# Substitutions in a minibinder against a bacterial plasmid stabilization system protein

The target is a bacterial plasmid stabilization system protein: MKITYTPQAIEDLQRLREFIEIKNPAAAKQIAQQLLMAINRLKTFPQIGLPVREAPTSEYLRDLFINKYTIRYLLKDNNIYILRLWHDKEDRK

The starting minibinder is: KKLEDMSFEELFEKFVTLIQEMAKKDEKVAKFLQQVFLLFSEEGEYSSKTLEEQLIEAVEKLIKELKKFDPSYAPLAREIIEVLKELIRRLEKR

Computed backbone of the complex, before any changes:
């Protein structure tokens, strides 16, 4: 199963790394590794994410929760699209 | 097929199904189960005995909470508990 990152997801990763780097540089690498490892597990278990209830037509949208971070992805036609990533304090919709 | 006869992949696929069923009843519990799933499915990354012990302790606490369930999802909770116990058994055998 193929994983594709949107431009927004790439920007989200960069923003999160910068935010963590300022607060705790040593932790930034570990958190990035945790997020990427969790995303990689979607190749084997694409349905592990929980359905997004607030999206009326988005039966293909799922959220993966890692520590205080959320990864929103689209699962459709055996493809995985990483759409957004954020920290709980950012509260993305 | 008995849980102890399943491959890790088969067991994890069953766990995913049960997590999705739990999400229909209690999204908070389903979120926590998903995080437990991700920790167990991580290959070769847990060399730290401290992290392994923390995972087992957290899962045992989750099992105790699952046993307190109201009747509306008690059978589902039982299935999830059996999967969690099998995952712990395999981790401790390592």
């Amino acid at each position: 199963m193929k994983i594709t990152y949107t431009p927004q997801a790439i920007e989200d990763l960069q923003r999160l790394r910068e935010f963590i780097e300022i607060k705790n540089p040593a932790a930034a690498k570990q958190i990035a590794q945790q997020l990427l490892m969790a995303i990689n597990r979607l190749k084997t278990f694409p349905q592990i994410g929980l359905p997004v209830r607030e999206a009326p037509t988005s039966e293909y949208l799922r959220d993966l929760f890692i520590n205080k971070y959320t990864i929103r992805y689209l699962l459709k036609d055996n493809n995985i699209y990483i759409l957004r990533l954020w920290h709980d304090k950012e509260d993305r919709k | 097929k008995k849980l102890e006869d399943m491959s890790f992949e088969e067991l994890f696929e069953k766990f995913v199904t049960l997590i999705q069923e739990m999400a229909k009843k209690d999204e908070k519990v389903a979120k926590f189960l998903q995080q437990v799933f991700l920790l167990f499915s991580e290959e070769g990354e847990y060399s730290s005995k401290t992290l392994e012990e923390q995972l087992i302790e957290a899962v045992e606490k989750l099992i105790k909470e699952l046993k307190k369930f109201d009747p509306s999802y008690a059978p589902l909770a039982r299935e999830i508990i059996e999967v969690l116990k099998e995952l712990i058994r395999r981790l401790e055998k390592r």

All structures and effects on binding described here are computed predictions, not measurements.

## Step 1: Gln35Met

What happens when Gln35, in the binder's second helix, becomes methionine? Predicted binding is essentially unchanged. Both side chains only graze target Phe65 and Asn67, so the amide apparently has little to lose and methionine little to gain. The starting design remains the running best.

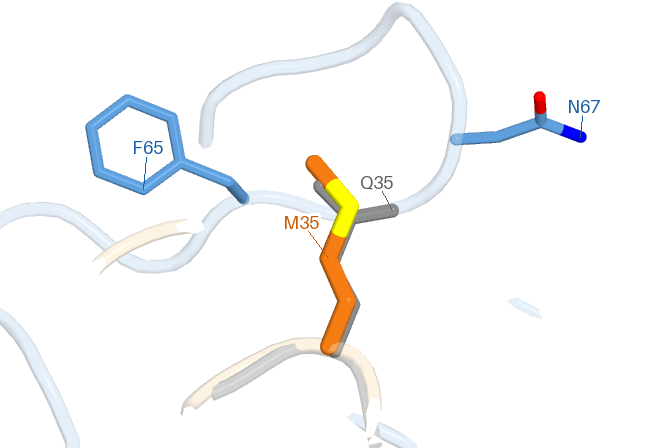
Gln35Met beside target Phe65 and Asn67, with the old side chain gray, the new one orange and target residues blue. Dashes in these pictures mark polar contacts in a single prediction; a bond that most other predictions lack is treated as absent in the text.

## Step 2: Gln34Phe

What does phenylalanine do at neighboring binder position 34? Predicted affinity decreases sharply, and the substitution is discarded. Gln34 hydrogen-bonds to the backbone of target Ile48, Asp63 and Phe65 while packing against Ile48 and Leu64. The variant has no reliable predicted placement, plausibly because a bulky, nonpolar ring cannot supply those bonds.

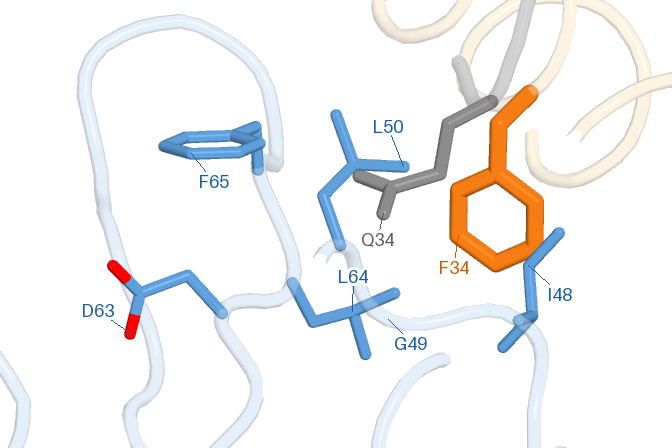
Gln34Phe, laid onto the earlier design's pose, among target Ile48, Asp63, Leu64 and Phe65.

## Step 3: Glu27Tyr

How does the binder fare with tyrosine for Glu27, also in helix 2? It is a better predicted binder and becomes the running best. Glutamate formed a salt bridge with target Arg53. Tyrosine packs against Arg53, Leu50 and Phe65 and hydrogen-bonds to the backbone of Pro51. A ring with a polar tip seems to suit this largely hydrophobic patch better than a negative charge does.

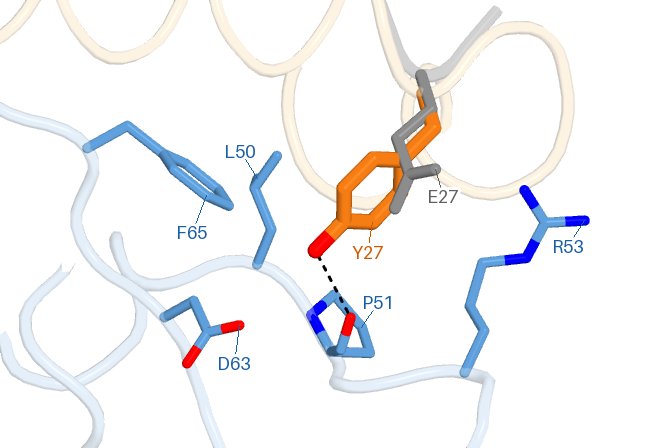
Glu27Tyr with target Leu50, Pro51, Arg53 and Phe65.

## Step 4: Gln20Asn, Ser41Ala and Gln54Lys

What follows from these substitutions in binder helices 1, 2 and 3, respectively? The predicted effect is neutral, and none is kept. Gln20 hydrogen-bonds to target Arg62 and the backbone of Gln47, Ile48 and Gly49; the shorter asparagine reaches only Arg62 and Gln47. Ala41 preserves serine's backbone hydrogen bond to target Arg41 and adds packing there, while binder Leu38 loses its contact with that arginine. Position 54 has no lasting target contact with either residue.

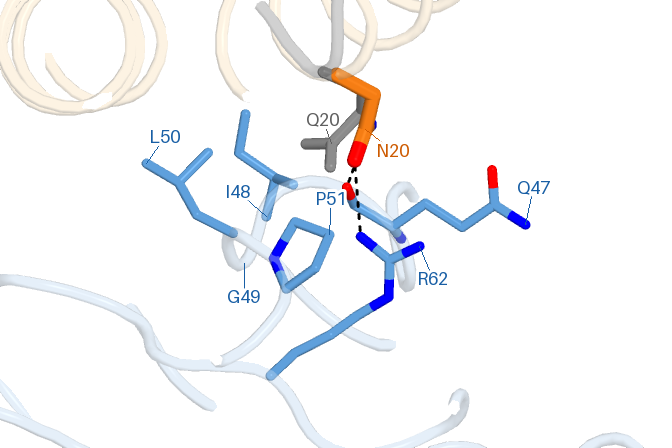
Gln20Asn beside target Gln47, Ile48, Gly49 and Arg62.

## Step 5: Val16Gln, Ala23Gly and Glu43Gln

What if binder Val16 and Ala23 in helix 1 change along with Glu43 in a loop? Predicted binding is weaker, so the running best stands. Val16 packed against target Phe45, Gln47 and Ile48. Glutamine still packs against the latter two and hydrogen-bonds to their backbone, but loses Phe45. Gly23 gives up a faint touch on target Leu50 and Pro51 and may loosen the helix. Gln43 loses glutamate's salt bridge and packing with target Arg41, and binder Ser41's bond to that arginine also disappears. Any of these losses could contribute.

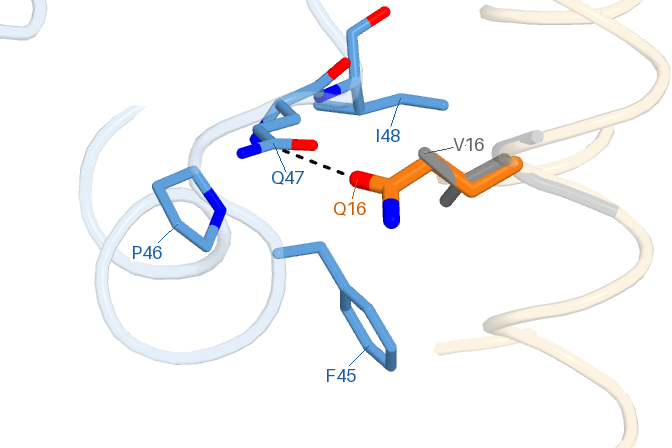
Val16Gln next to target Phe45, Gln47 and Ile48.

## Step 6: Glu52Ser

Does serine in place of Glu52, in binder helix 3, make a difference? Predicted affinity stays about level, and the substitution is not kept. Neither residue makes steady contact with the target. Binder Ser41 again loses its backbone bond to target Arg41, suggesting that this bond matters little by itself.

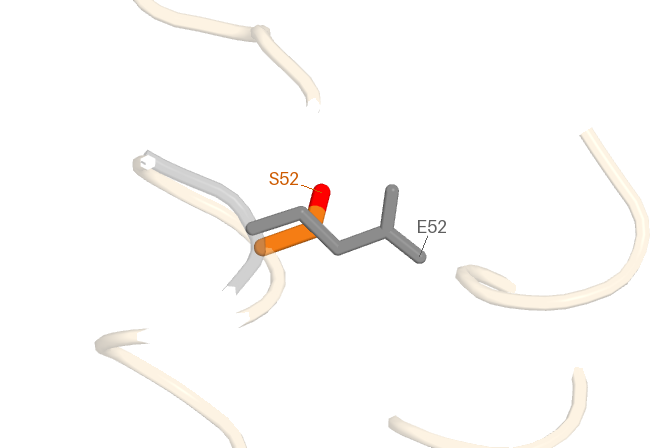
Glu52Ser, with no target residue close enough to draw.

## Step 7: Lys25Tyr, Gln35Met and Leu76Val

What comes of combining these substitutions in binder helices 1, 2 and 4? Together they are predicted to stabilize the complex, and all three enter the running best. The contacts do not explain why. Positions 25 and 76 have no steady target contact before or after, and Met35 loses glutamine's light brush with target Phe65. Gln35Met alone was neutral in the starting design, but no single substitution can be credited here.

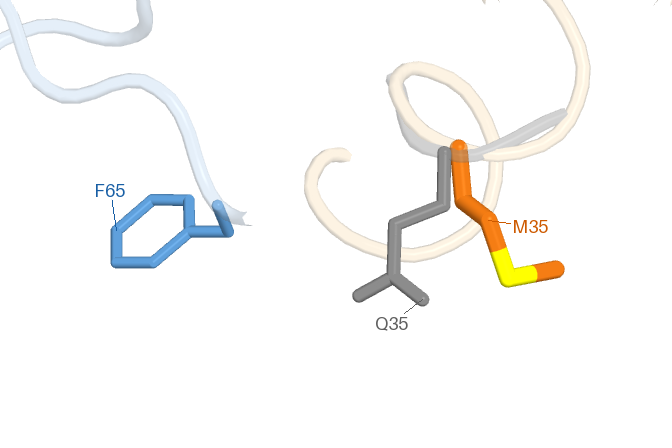
Gln35Met near target Phe65.

## Step 8: Val16Ser, Lys31Leu and Glu42Val

How does the binder respond to serine at 16 in helix 1, with leucine at 31 and valine at 42 in helix 2? It is a much poorer predicted binder, and the set is dropped. Ser16 loses target Phe45 and only skims Gln47 and Ile48. Lys31 lay against target Leu50 and Phe65, whereas leucine retains just Phe65. Val42 packs against target Met37, where glutamate only brushed Met37 and Arg41, and binder Leu38 gains contact with target Leu64. Lost packing at 16 and 31 may outweigh these additions, though the effects cannot be separated.

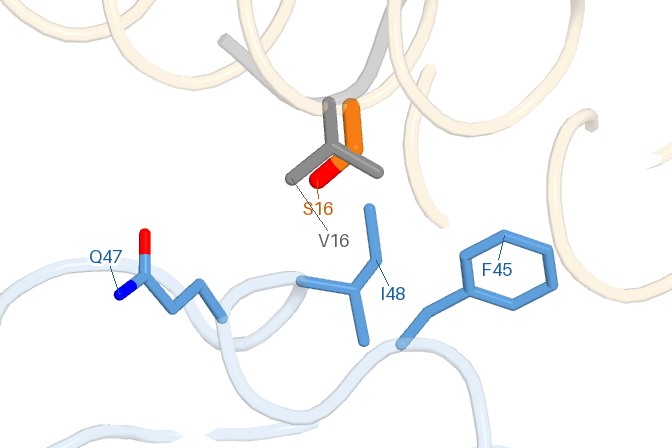
Val16Ser with target Phe45, Gln47 and Ile48.

## Step 9: Phe32Met

What is the effect of methionine at Phe32 in binder helix 2? Predicted binding is about as strong as before, and phenylalanine stays. Although it sits in a helix that meets the target, position 32 makes no steady contact with either hydrophobic side chain.

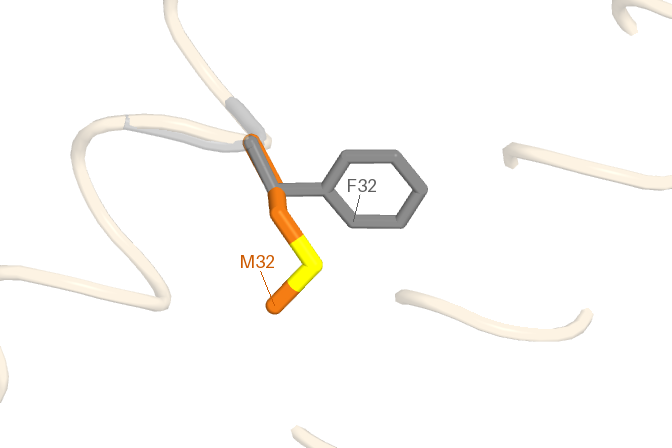
Phe32Met, with no target residue within drawing range.

## Step 10: Arg89Lys

And lysine for Arg89 in binder helix 4? The predicted effect is negligible, leaving the running best as it is. The substitution preserves the positive charge, and neither residue engages the target.

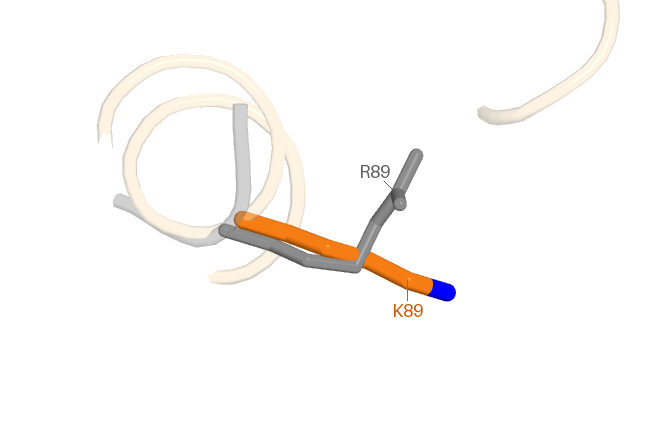
Arg89Lys, with no target residue near enough to show.

## Step 11: Gln34Trp

How does tryptophan fare at binder position 34? It is predicted to destabilize the complex greatly, and Gln34 stays. As with phenylalanine, no dependable bound arrangement emerges. Tryptophan can donate a hydrogen bond, but its large, rigid rings probably cannot fit where glutamine's slender amide meets the backbone of target Ile48, Asp63 and Phe65.

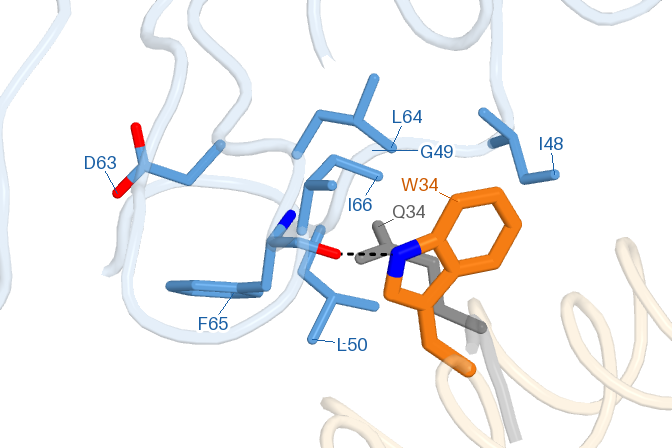
Gln34Trp among target Ile48, Asp63, Leu64 and Phe65.

## Step 12: Glu13Pro, Tyr27Leu and Phe37Tyr

What happens with proline at 13 in binder helix 1, plus leucine at 27 and tyrosine at 37 in helix 2? The predicted effect is strongly negative, and none is carried forward. Glu13 packed against target Phe45, Phe37 against Phe45 and Ile48, and Tyr27 against the patch around Leu50. The variant's placement is too uncertain to assign new contacts. Proline may disrupt its helix, leucine lacks tyrosine's ring and hydroxyl, and Tyr37 adds polarity at a hydrophobic site, so several causes are possible.

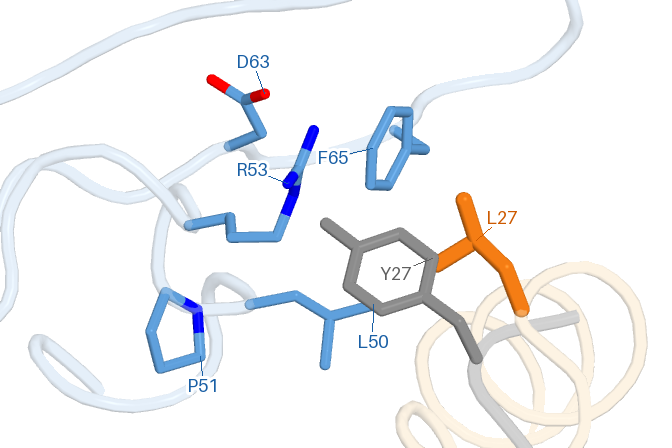
Tyr27Leu beside target Leu50, Pro51, Arg53 and Phe65.

## Step 13: Lys93Glu

What does reversing the charge at Lys93, near the end of binder helix 4, do? Predicted affinity hardly moves, and lysine is retained. Neither side chain has a steady partner on the target, which probably explains the indifference to charge.

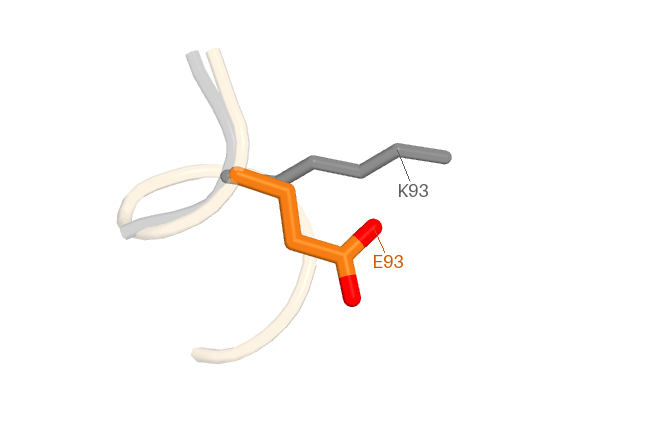
Lys93Glu, with no target residue close enough to appear.

## Step 14: Phe37Tyr

What does the binder's Phe37Tyr substitution do alone? Predicted affinity decreases, so Phe37 stays. Tyrosine still packs against target Phe45 and Ile48, but binder Leu38 loses its contact with target Arg41. The added hydroxyl may be awkward to accommodate against these nonpolar residues. The decrease is smaller than in step 12, suggesting that the other substitutions contributed there.

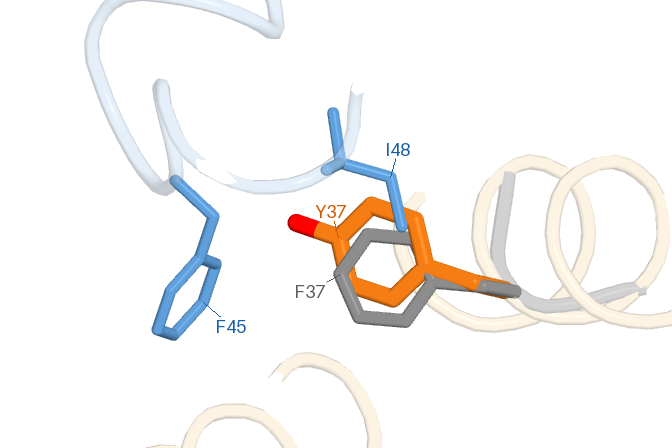
Phe37Tyr against target Phe45 and Ile48.

## Step 15: Gln20Asn

How does the binder's Gln20Asn substitution behave on its own? The variant is a comparable predicted binder, and the running best keeps glutamine. As in step 4, asparagine holds on to target Arg62 and the Gln47 backbone while releasing Ile48 and Gly49. Those lost hydrogen bonds appear dispensable when the others remain.

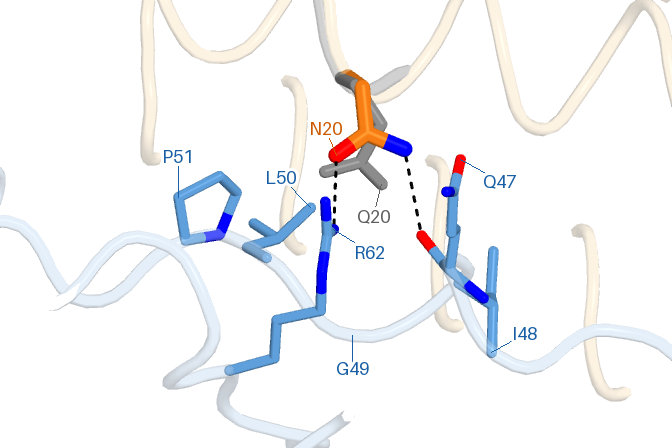
Gln20Asn with target Gln47, Ile48, Gly49 and Arg62.

## Step 16: Tyr27Asp, Ala30Thr and Lys31Arg

What results from these three substitutions along binder helix 2? Predicted binding is far weaker, and the running best is unchanged. Asp27 makes none of tyrosine's contacts with target Leu50, Pro51, Arg53 and Phe65. Thr30 packs against Leu50 as alanine did. Arg31 keeps Phe65 and adds a salt bridge to target Asp88, but loses Leu50. Elsewhere in the binder, Ala23 picks up Leu50, while Gln34 loses its backbone bond to Asp63 and its packing against Leu64. Given step 3, removing tyrosine is a likely contributor, although it is not isolated here.

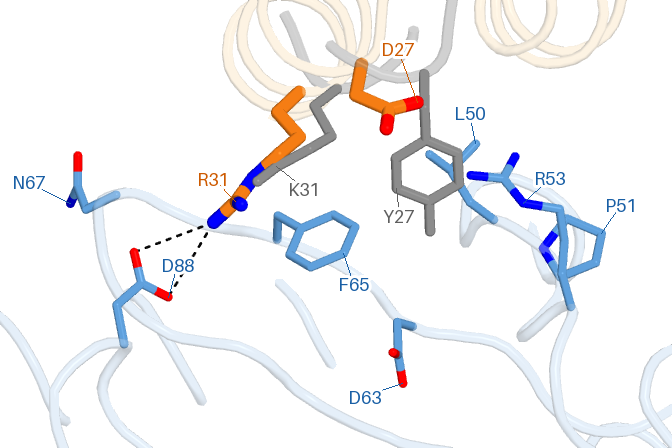
Tyr27Asp and Lys31Arg with target Leu50, Pro51, Arg53, Phe65 and Asp88.

## The resulting design

The overall best is the design from step 7, carrying Lys25Tyr, Glu27Tyr, Gln35Met and Leu76Val. It is a far better predicted binder than the start, with a confidently modelled interface.

Its sequence is: KKLEDMSFEELFEKFVTLIQEMAKYDYKVAKFLQMVFLLFSEEGEYSSKTLEEQLIEAVEKLIKELKKFDPSYAPVAREIIEVLKELIRRLEKR

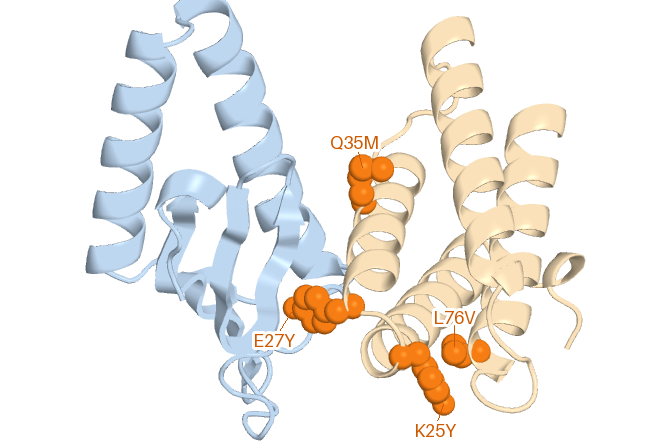
The whole final complex, with the target pale blue, the binder pale orange and side chains that differ from the start as orange spheres.

## What this target wants from a binder

The predictions favor an interface carried by binder helices 1 and 2, combining hydrophobic packing with hydrogen bonds to the target's backbone. Binder Gln34 supplies a slim amide to target Ile48, Asp63 and Phe65, and both aromatic replacements fare very poorly. At binder position 20, either glutamine or asparagine serves target Gln47 and Arg62.

Around target Leu50, Pro51, Arg53 and Phe65, the predictions prefer tyrosine to glutamate at binder position 27, with Ala30 and Lys31 packing alongside. Target Phe45 and Ile48 appear to want nonpolar partners: phenylalanine rather than tyrosine at binder position 37, and probably valine at 16. Binder Phe12 and Glu13 also rest against Phe45, and Leu38 against target Arg41.

The predictions argue against bulky rings at binder position 34 and a hydroxyl at 37. Polar residues at 16, proline at 13, and replacing Tyr27 or Lys31 also warrant caution, though that evidence comes from combined substitutions. Single substitutions away from the interface make little predicted difference, yet step 7 shows that a combination can help without any new contact at the changed positions.